# Mutating a nanobody at its interface with a DUF6455 family protein

The target was a DUF6455 family protein from Paracoccaceae, and the sequence used may represent only one domain of it.

Target sequence: MIGLTRLDRHATLVGRMAETTGIDMADALVTGRLSGPSLRGAVLRCCGCDKAEACQGWLDAQERGRQERQAGAAPATAPDYCRNRDLMARLRP

The binder was a nanobody (VHH) of 115 residues, numbered sequentially along the chain rather than by an antibody scheme.

Starting sequence: EVQLVESGGGLVQTGDSLRLSCAASGSGLLLVVFAWFRQAPGKQRELVARVSLITGTSYADFAKVRFTISRDTAKQTVYLQMSSLRPEDTAVYYCAVNKGGRLYWGQGTQVTVSS

The predicted pose of the binder on its target:
Amino acid sequence: MIGLTRLDRHATLVGRMAETTGIDMADALVTGRLSGPSLRGAVLRCCGCDKAEACQGWLDAQERGRQERQAGAAPATAPDYCRNRDLMARLRP
Amino acid sequence: EVQLVESGGGLVQTGDSLRLSCAASGSGLLLVVFAWFRQAPGKQRELVARVSLITGTSYADFAKVRFTISRDTAKQTVYLQMSSLRPEDTAVYYCAVNKGGRLYWGQGTQVTVSS
Repeated sequence: MIGLTRLDRHATLVGRMAETTGIDMADALVTGRLSGPSLRGAVLRCCGCDKAEACQGWLDAQERGRQERQAGAAPATAPDYCRNRDLMARLRP
Repeated sequence: EVQLVESGGGLVQTGDSLRLSCAASGSGLLLVVFAWFRQAPGKQRELVARVSLITGTSYADFAKVRFTISRDTAKQTVYLQMSSLRPEDTAVYYCAVNKGGRLYWGQGTQVTVSS
């Protein structure tokens, strides 16, 4: 079994949230719009969130819907409870 | 959703090197944990190595010296470089990823090391 740390689990949620809200996180890192420390900070903020189960469920639903929708549909907006909602909004193209 | 395809296995001799590749497809894979596992005949599947952009790499004790896990994020590919292979390394090697608490597995690639 892969031994996942709390950091690993929340890093996965941050990555899924970014994708769901239309953020190309890899590009943001390469172009300097997102720094390594800021990325680690986002993961730590997510670790402090008490809504991880709701977040996972919301992301699951968004990913299912995106797979079945036409290309070009507007990306979702992060839920109000997401501690990274402001970061996601700032990184949006 | 997530698909993993291993390649690079084969029959080699003791002392040889071999590089396994795992091509990953799907979304949301930048920050996930990738791992290599192996399963020898009659034994349980065991972790070989894992890699994450956030938490780095770690290795099983038997792999620490001879194996190196790495990742090419541009190609969405994870590698296992194996050196100084021994007959005891004979196994099916599996690529795995943990996304959202769910494990996804490849089909496996056979590595056979002869004396």

The site comprised the target's N-terminal loop, M1 to T5, and a helical surface on which nonpolar residues such as L7, A11, V14, M25 and L39 lay near the charged D8, R16 and E19. Nothing was tested at the bench: all structures and effects on binding were computed.

Each variant was made from, and compared with, the best design up to that point, termed the reference. The starting nanobody was the first reference.

## S27A and T55N

The variant carrying S27A in CDR1 and T55N in CDR2 was predicted to engage the target less strongly than the reference. Binder S27 had hydrogen-bonded to target E19, while binder T55 had rested on target L7 and D8 and hydrogen-bonded to the latter. Both mutations removed a hydroxyl that served an acidic partner, so either could have been responsible. The variant could not be placed reliably on the target.

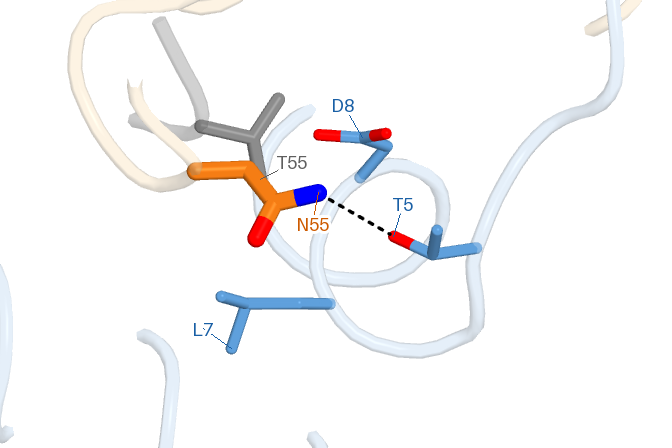
T55N near target T5, L7 and D8, with the old side chain in gray, the new one in orange and target residues in blue. The close-ups each come from a single predicted structure, whose polar contacts are dashed; the description keeps to bonds found in a majority of the models.

## R50S

For R50S in CDR2, the model expected binding to fall. The arginine had formed a salt bridge with target D8, which a short, neutral serine cannot reproduce. No dependable pose emerged, but the result suggested that the arginine's charge or reach helped to anchor the binder.

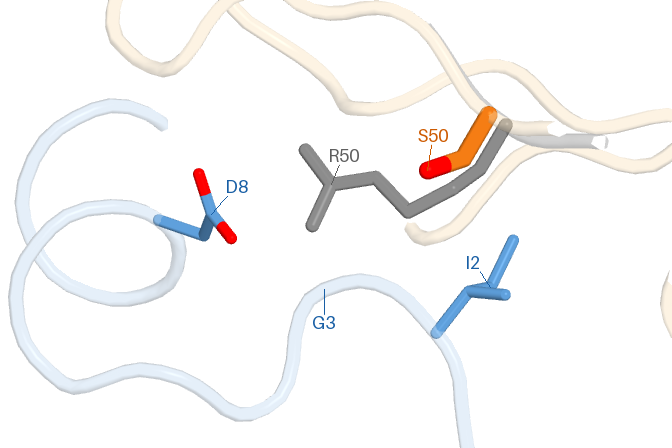
R50S near target I2, G3 and D8.

## S27R and L31Y

Predicted binding after S27R and L31Y, both in CDR1, was weaker. The mutations replaced the serine that bonded to target E19 and a leucine that lay against target A11, V14 and L39. Arginine can pair with glutamate, but both new side chains may have been too bulky for their surroundings. Their effects were not separable, and the pose was uncertain.

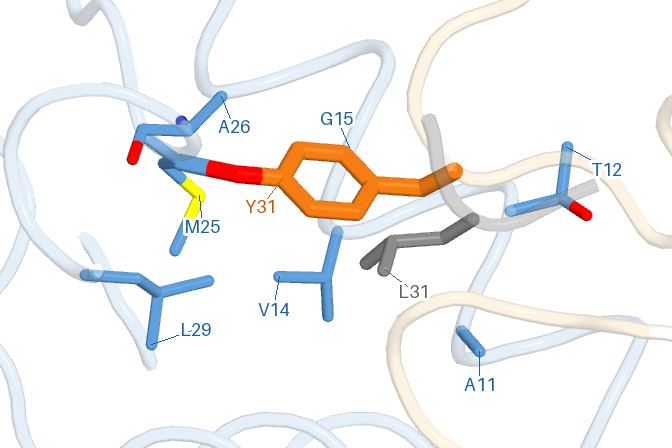
L31Y near target A11, V14, M25 and L29.

## G100R

The binder with G100R in CDR3 was expected to bind about as avidly as the reference, which was retained. The glycine had only grazed target T12 and R16. Arginine formed salt bridges with target D60 and E63 and lay against R16, while binder L30 lost contact with target A26. Repulsion between the two neighbouring arginines may have offset the new charge pairs.

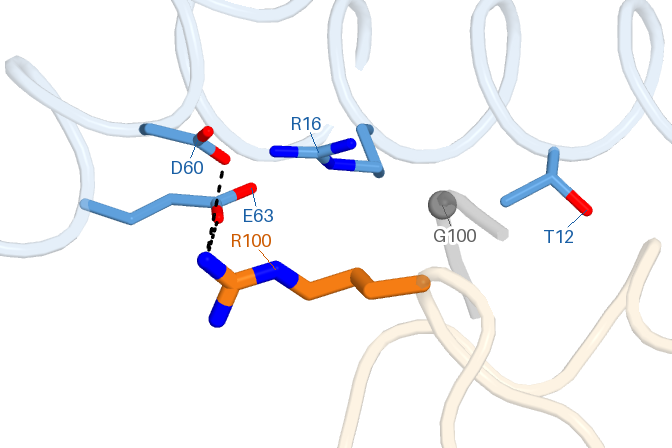
G100R near target T12, R16, D60 and E63.

## R50S and S52K

Computed binding strength for the variant with R50S and S52K in CDR2 was far lower than for the reference. Binder R50 had been paired with target D8, which binder S52 touched only lightly. Moving the positive charge to position 52 apparently could not replace that salt bridge. The drop exceeded that for R50S alone, suggesting a further cost from lysine, although no trustworthy pose was available to explain it.

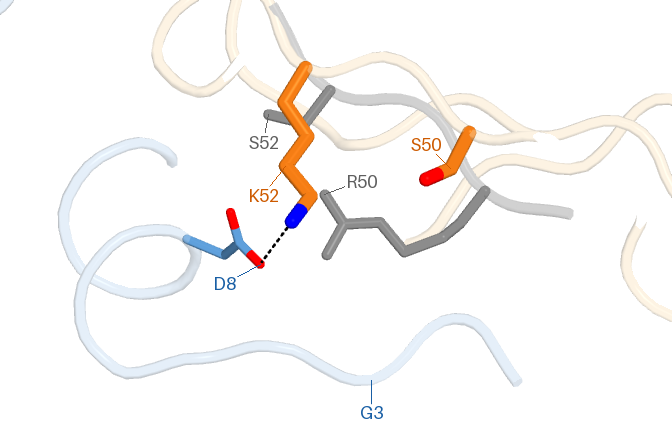
S52K and R50S near target G3 and D8.

## G100Y

The G100Y variant was predicted to engage the target more strongly than the reference. Where glycine had offered almost no contact, tyrosine packed against target R16 and E63 and hydrogen-bonded to target E19. An aromatic ring can lie along an arginine without the repulsion introduced by G100R, which may explain why the two large residues fared differently. This variant became the reference.

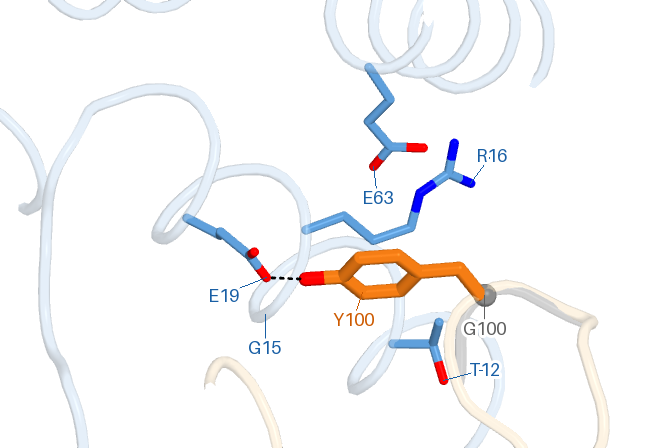
G100Y near target T12, R16, E19 and E63, with the old binder laid onto the new pose.

## T55I

For T55I, the model expected binding to fall sharply. Isoleucine touched target L4 but gave up threonine's packing on target L7 and D8 and its hydrogen bond to D8. Binder S52 also lost a hydrogen bond to D8, and binder V33 its contact with L4. Both threonine and isoleucine are β-branched, so the likely causes were the missing hydroxyl and the extra nonpolar bulk beside a carboxylate.

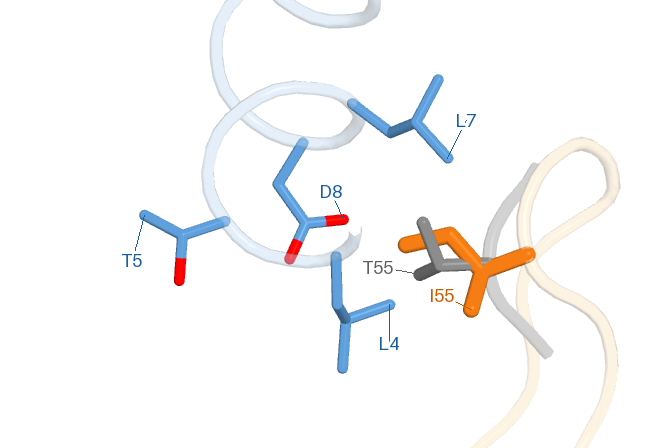
T55I near target L4, T5, L7 and D8.

## A35P

Modelled binding after A35P in CDR1 was weaker. Alanine had sat against target I2, whereas proline made no consistent contact, and binder V33 lost I2 as well. Proline restricts the backbone and lacks an amide hydrogen, so it may have distorted the strand that supported the target's N-terminal loop.

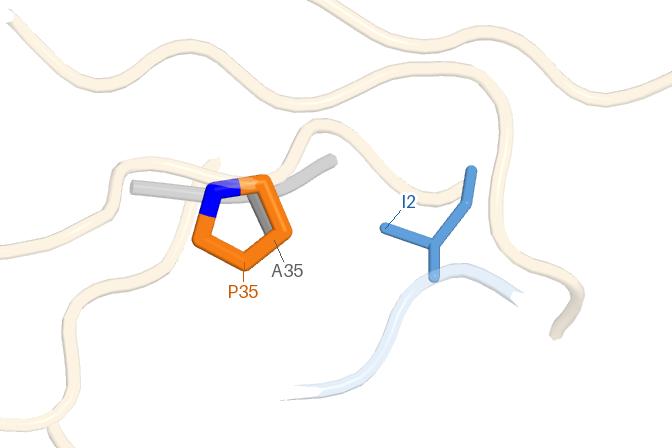
A35P near target I2.

## L30H

The binder with L30H in CDR1 was expected to bind far less avidly than the reference. Leucine had covered target M25 and A26, a nonpolar surface that probably suited histidine's polar ring poorly. This reading rested on the old contacts, since the variant's position on the target was unresolved.

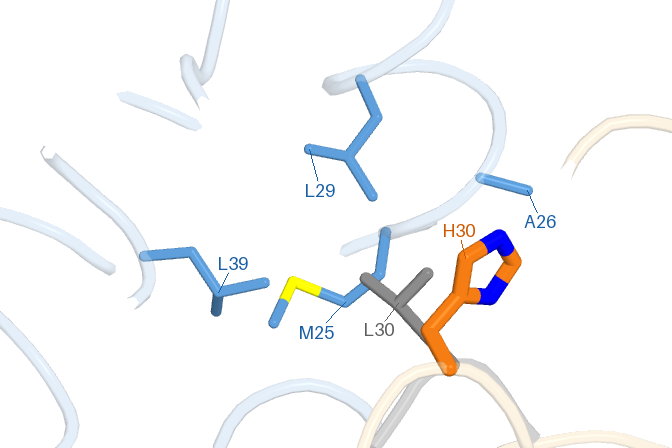
L30H near target M25, A26, L29 and L39.

## T55S and Y100G

Computed binding strength for the variant with T55S and Y100G was lower than for the reference. Serine kept the hydrogen bond to target D8 but not threonine's packing on target L7 and D8, and binder I54 gained contact with target L39. Glycine surrendered the tyrosine's contacts with target R16, E19 and E63. Because G100Y alone had helped, its reversal was a plausible cause, but the contribution of T55S remained unknown.

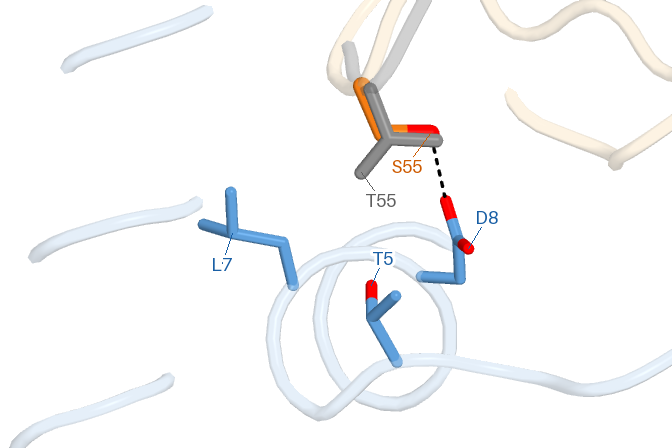
T55S near target T5, L7 and D8.

## L31D

The L31D variant was predicted to engage the target much less strongly than the reference. Leucine had occupied a hydrophobic patch formed by target A11, V14, M25 and L39. The model settled on no clear pose, but burying aspartate there would presumably have stripped water from a charge without offering it a partner.

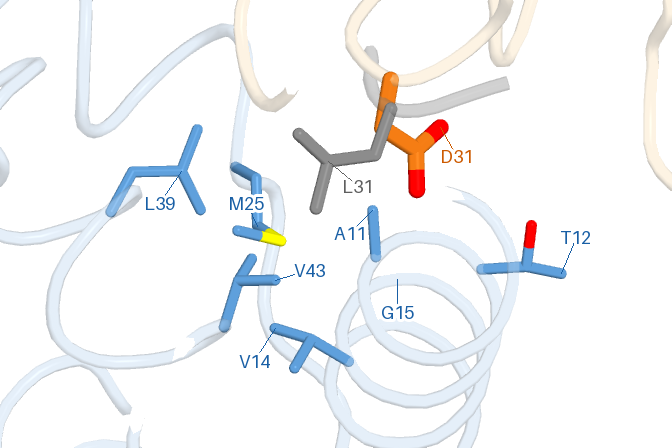
L31D near target A11, V14, M25 and L39.

## G28L and R50G

For G28L in CDR1 together with R50G, the model expected a steep fall in binding. Binder G28 had just brushed target E19, while binder R50 had made both the salt bridge to target D8 and a hydrogen bond to the backbone of target G3. Losing the arginine had been costly before, and leucine may also have crowded CDR1. The pose was unreliable, and the effect could not be assigned to either mutation.

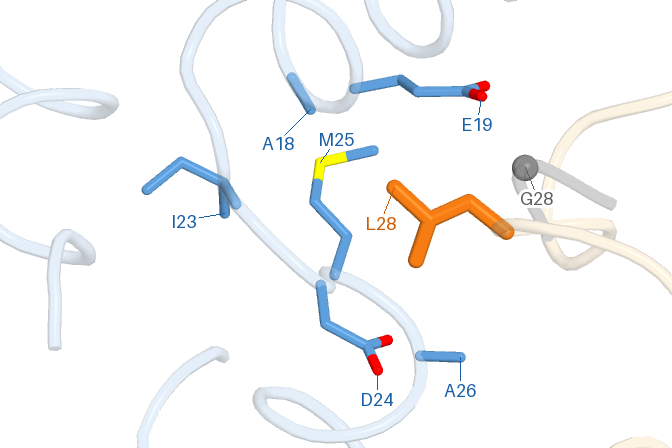
G28L near target A18, E19 and M25, with the variant laid onto the earlier design's pose.

## G28K

Predicted binding after G28K was much weaker. Lysine lay against target E19, which glycine had scarcely reached, but formed no salt bridge. Binder S27 lost its hydrogen bond to E19, although binder N98 gained contact with target L4. The loop may have needed glycine's small size or backbone freedom, consistent with the variant containing G28L.

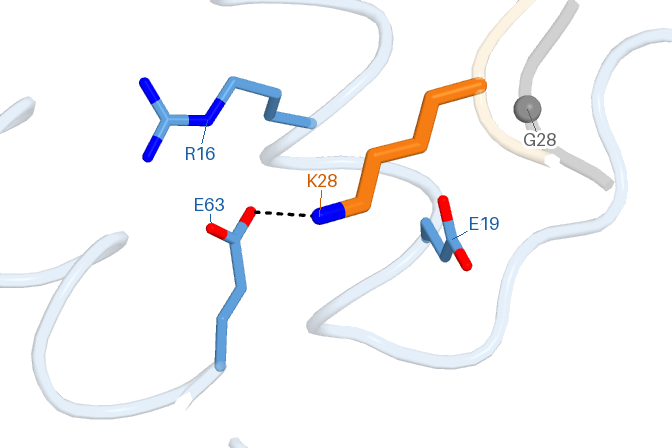
G28K near target R16, E19 and E63.

## I54L

The binder with I54L in CDR2 was expected to bind less avidly than the reference. In this comparison isoleucine touched target V43, and leucine touched both V43 and L7. The contacts therefore did not explain the decline, though isoleucine's β-branched shape may have fitted better.

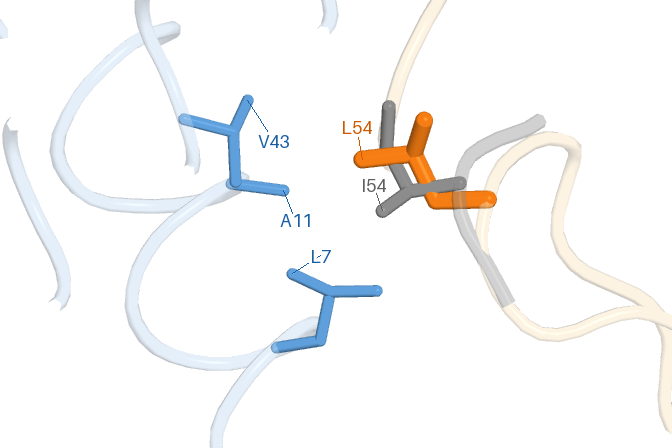
I54L near target L7, A11 and V43.

## L103Q

Computed binding strength for the L103Q variant, mutated in CDR3, was higher than for the reference. Leucine had simply rested on target I2. Glutamine preserved that contact, reached target M1 and hydrogen-bonded to the backbone of I2. Binder N98 also gained contact with I2, while binder S52 lost its hydrogen bond to target D8. Loops often leave backbone groups unpaired, and satisfying one with an amide probably contributed to the gain. L103Q joined G100Y in the reference.

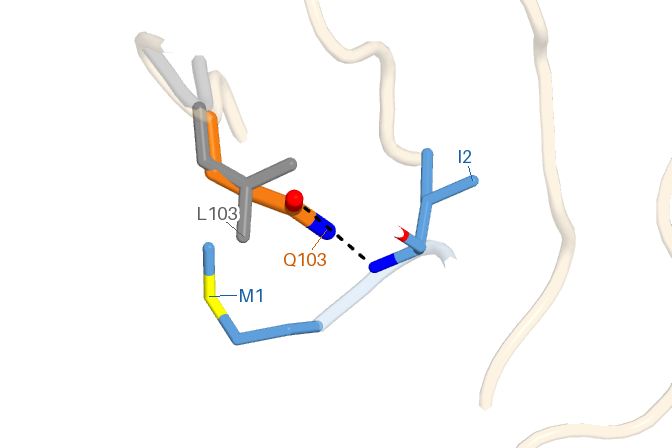
L103Q near target M1 and I2.

## L30V and T55S

The variant with L30V and T55S was predicted to engage the target more strongly than the reference. Valine stayed on target M25 and A26 but exchanged target L39 for L29. Serine again kept the hydrogen bond to target D8 without threonine's packing. Each mutation thus trimmed a side chain while preserving its chemistry, which may have eased the fit. Neither was tested alone, and both were carried into the new reference.

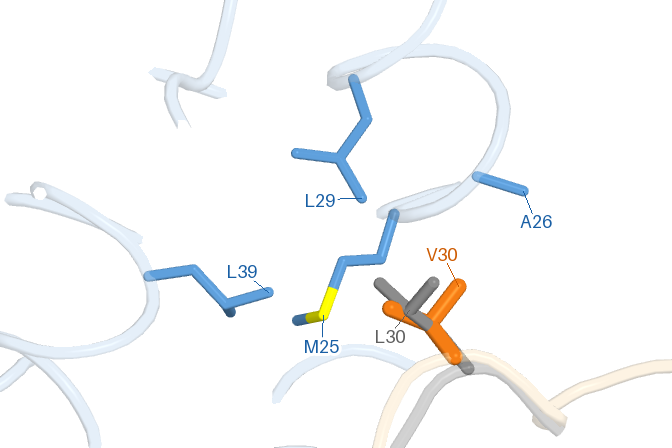
L30V near target M25, A26, L29 and L39.

## L31G

For L31G, the model expected binding to fall. Leucine's contacts with target A11, V14, M25 and L39 dwindled to a marginal approach to A11. The decline was smaller than for L31D, albeit against a different reference, suggesting that leaving this patch uncovered cost less than placing a charge on it.

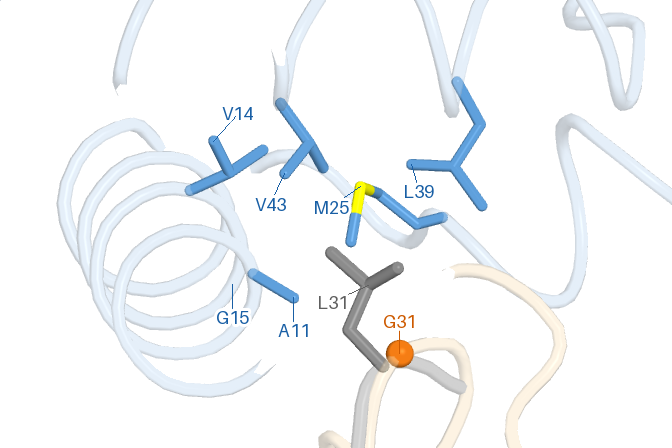
L31G near target A11, V14, M25 and L39.

## The resulting design

The best design combined L30V, T55S, G100Y and L103Q. It was predicted to bind far more strongly than the starting nanobody, and its interface was modelled with confidence.

Final sequence: EVQLVESGGGLVQTGDSLRLSCAASGSGLVLVVFAWFRQAPGKQRELVARVSLISGTSYADFAKVRFTISRDTAKQTVYLQMSSLRPEDTAVYYCAVNKYGRQYWGQGTQVTVSS

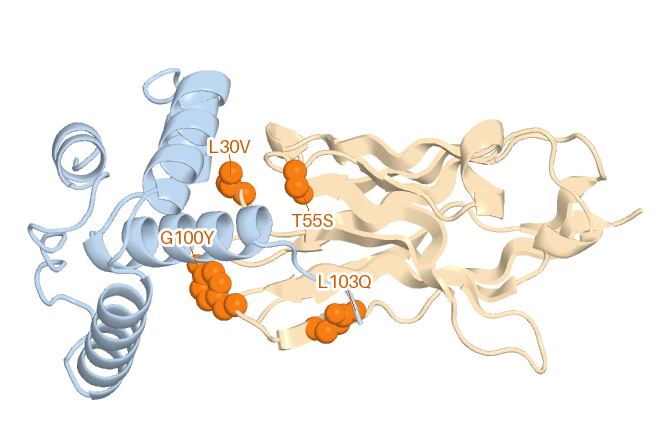
The whole final complex, with the target in pale blue, the binder in pale orange and the side chains that differ from the start as orange spheres.

## What the predictions favor at this site

On the target's helical surface, the predictions favored aliphatic side chains. Binder L31 covered target A11, V14, M25 and L39, binder V30 met target M25, A26 and L29, and binder I54 spanned target L7, A11, L39, R40 and V43, with a backbone hydrogen bond to R40.

Around target D8, they favored a small hydroxyl residue at binder position 55 and arginine at position 50. In the final model that arginine bonded to the backbone of target G3 and no longer showed the salt bridge, so its value may extend beyond charge. The target's I2 was held by binder V33, A35, F37, N98 and Q103, with glutamine preferred to leucine where it could also bond to the backbone. At binder position 100, tyrosine was preferred to glycine, lying on target T12 and R16 and hydrogen-bonding to E19, whereas arginine brought no net gain.

The predictions argued against a long side chain at binder position 28, histidine at 30, aspartate or glycine at 31, proline at 35, loss of the arginine at 50, leucine at 54 and isoleucine at 55.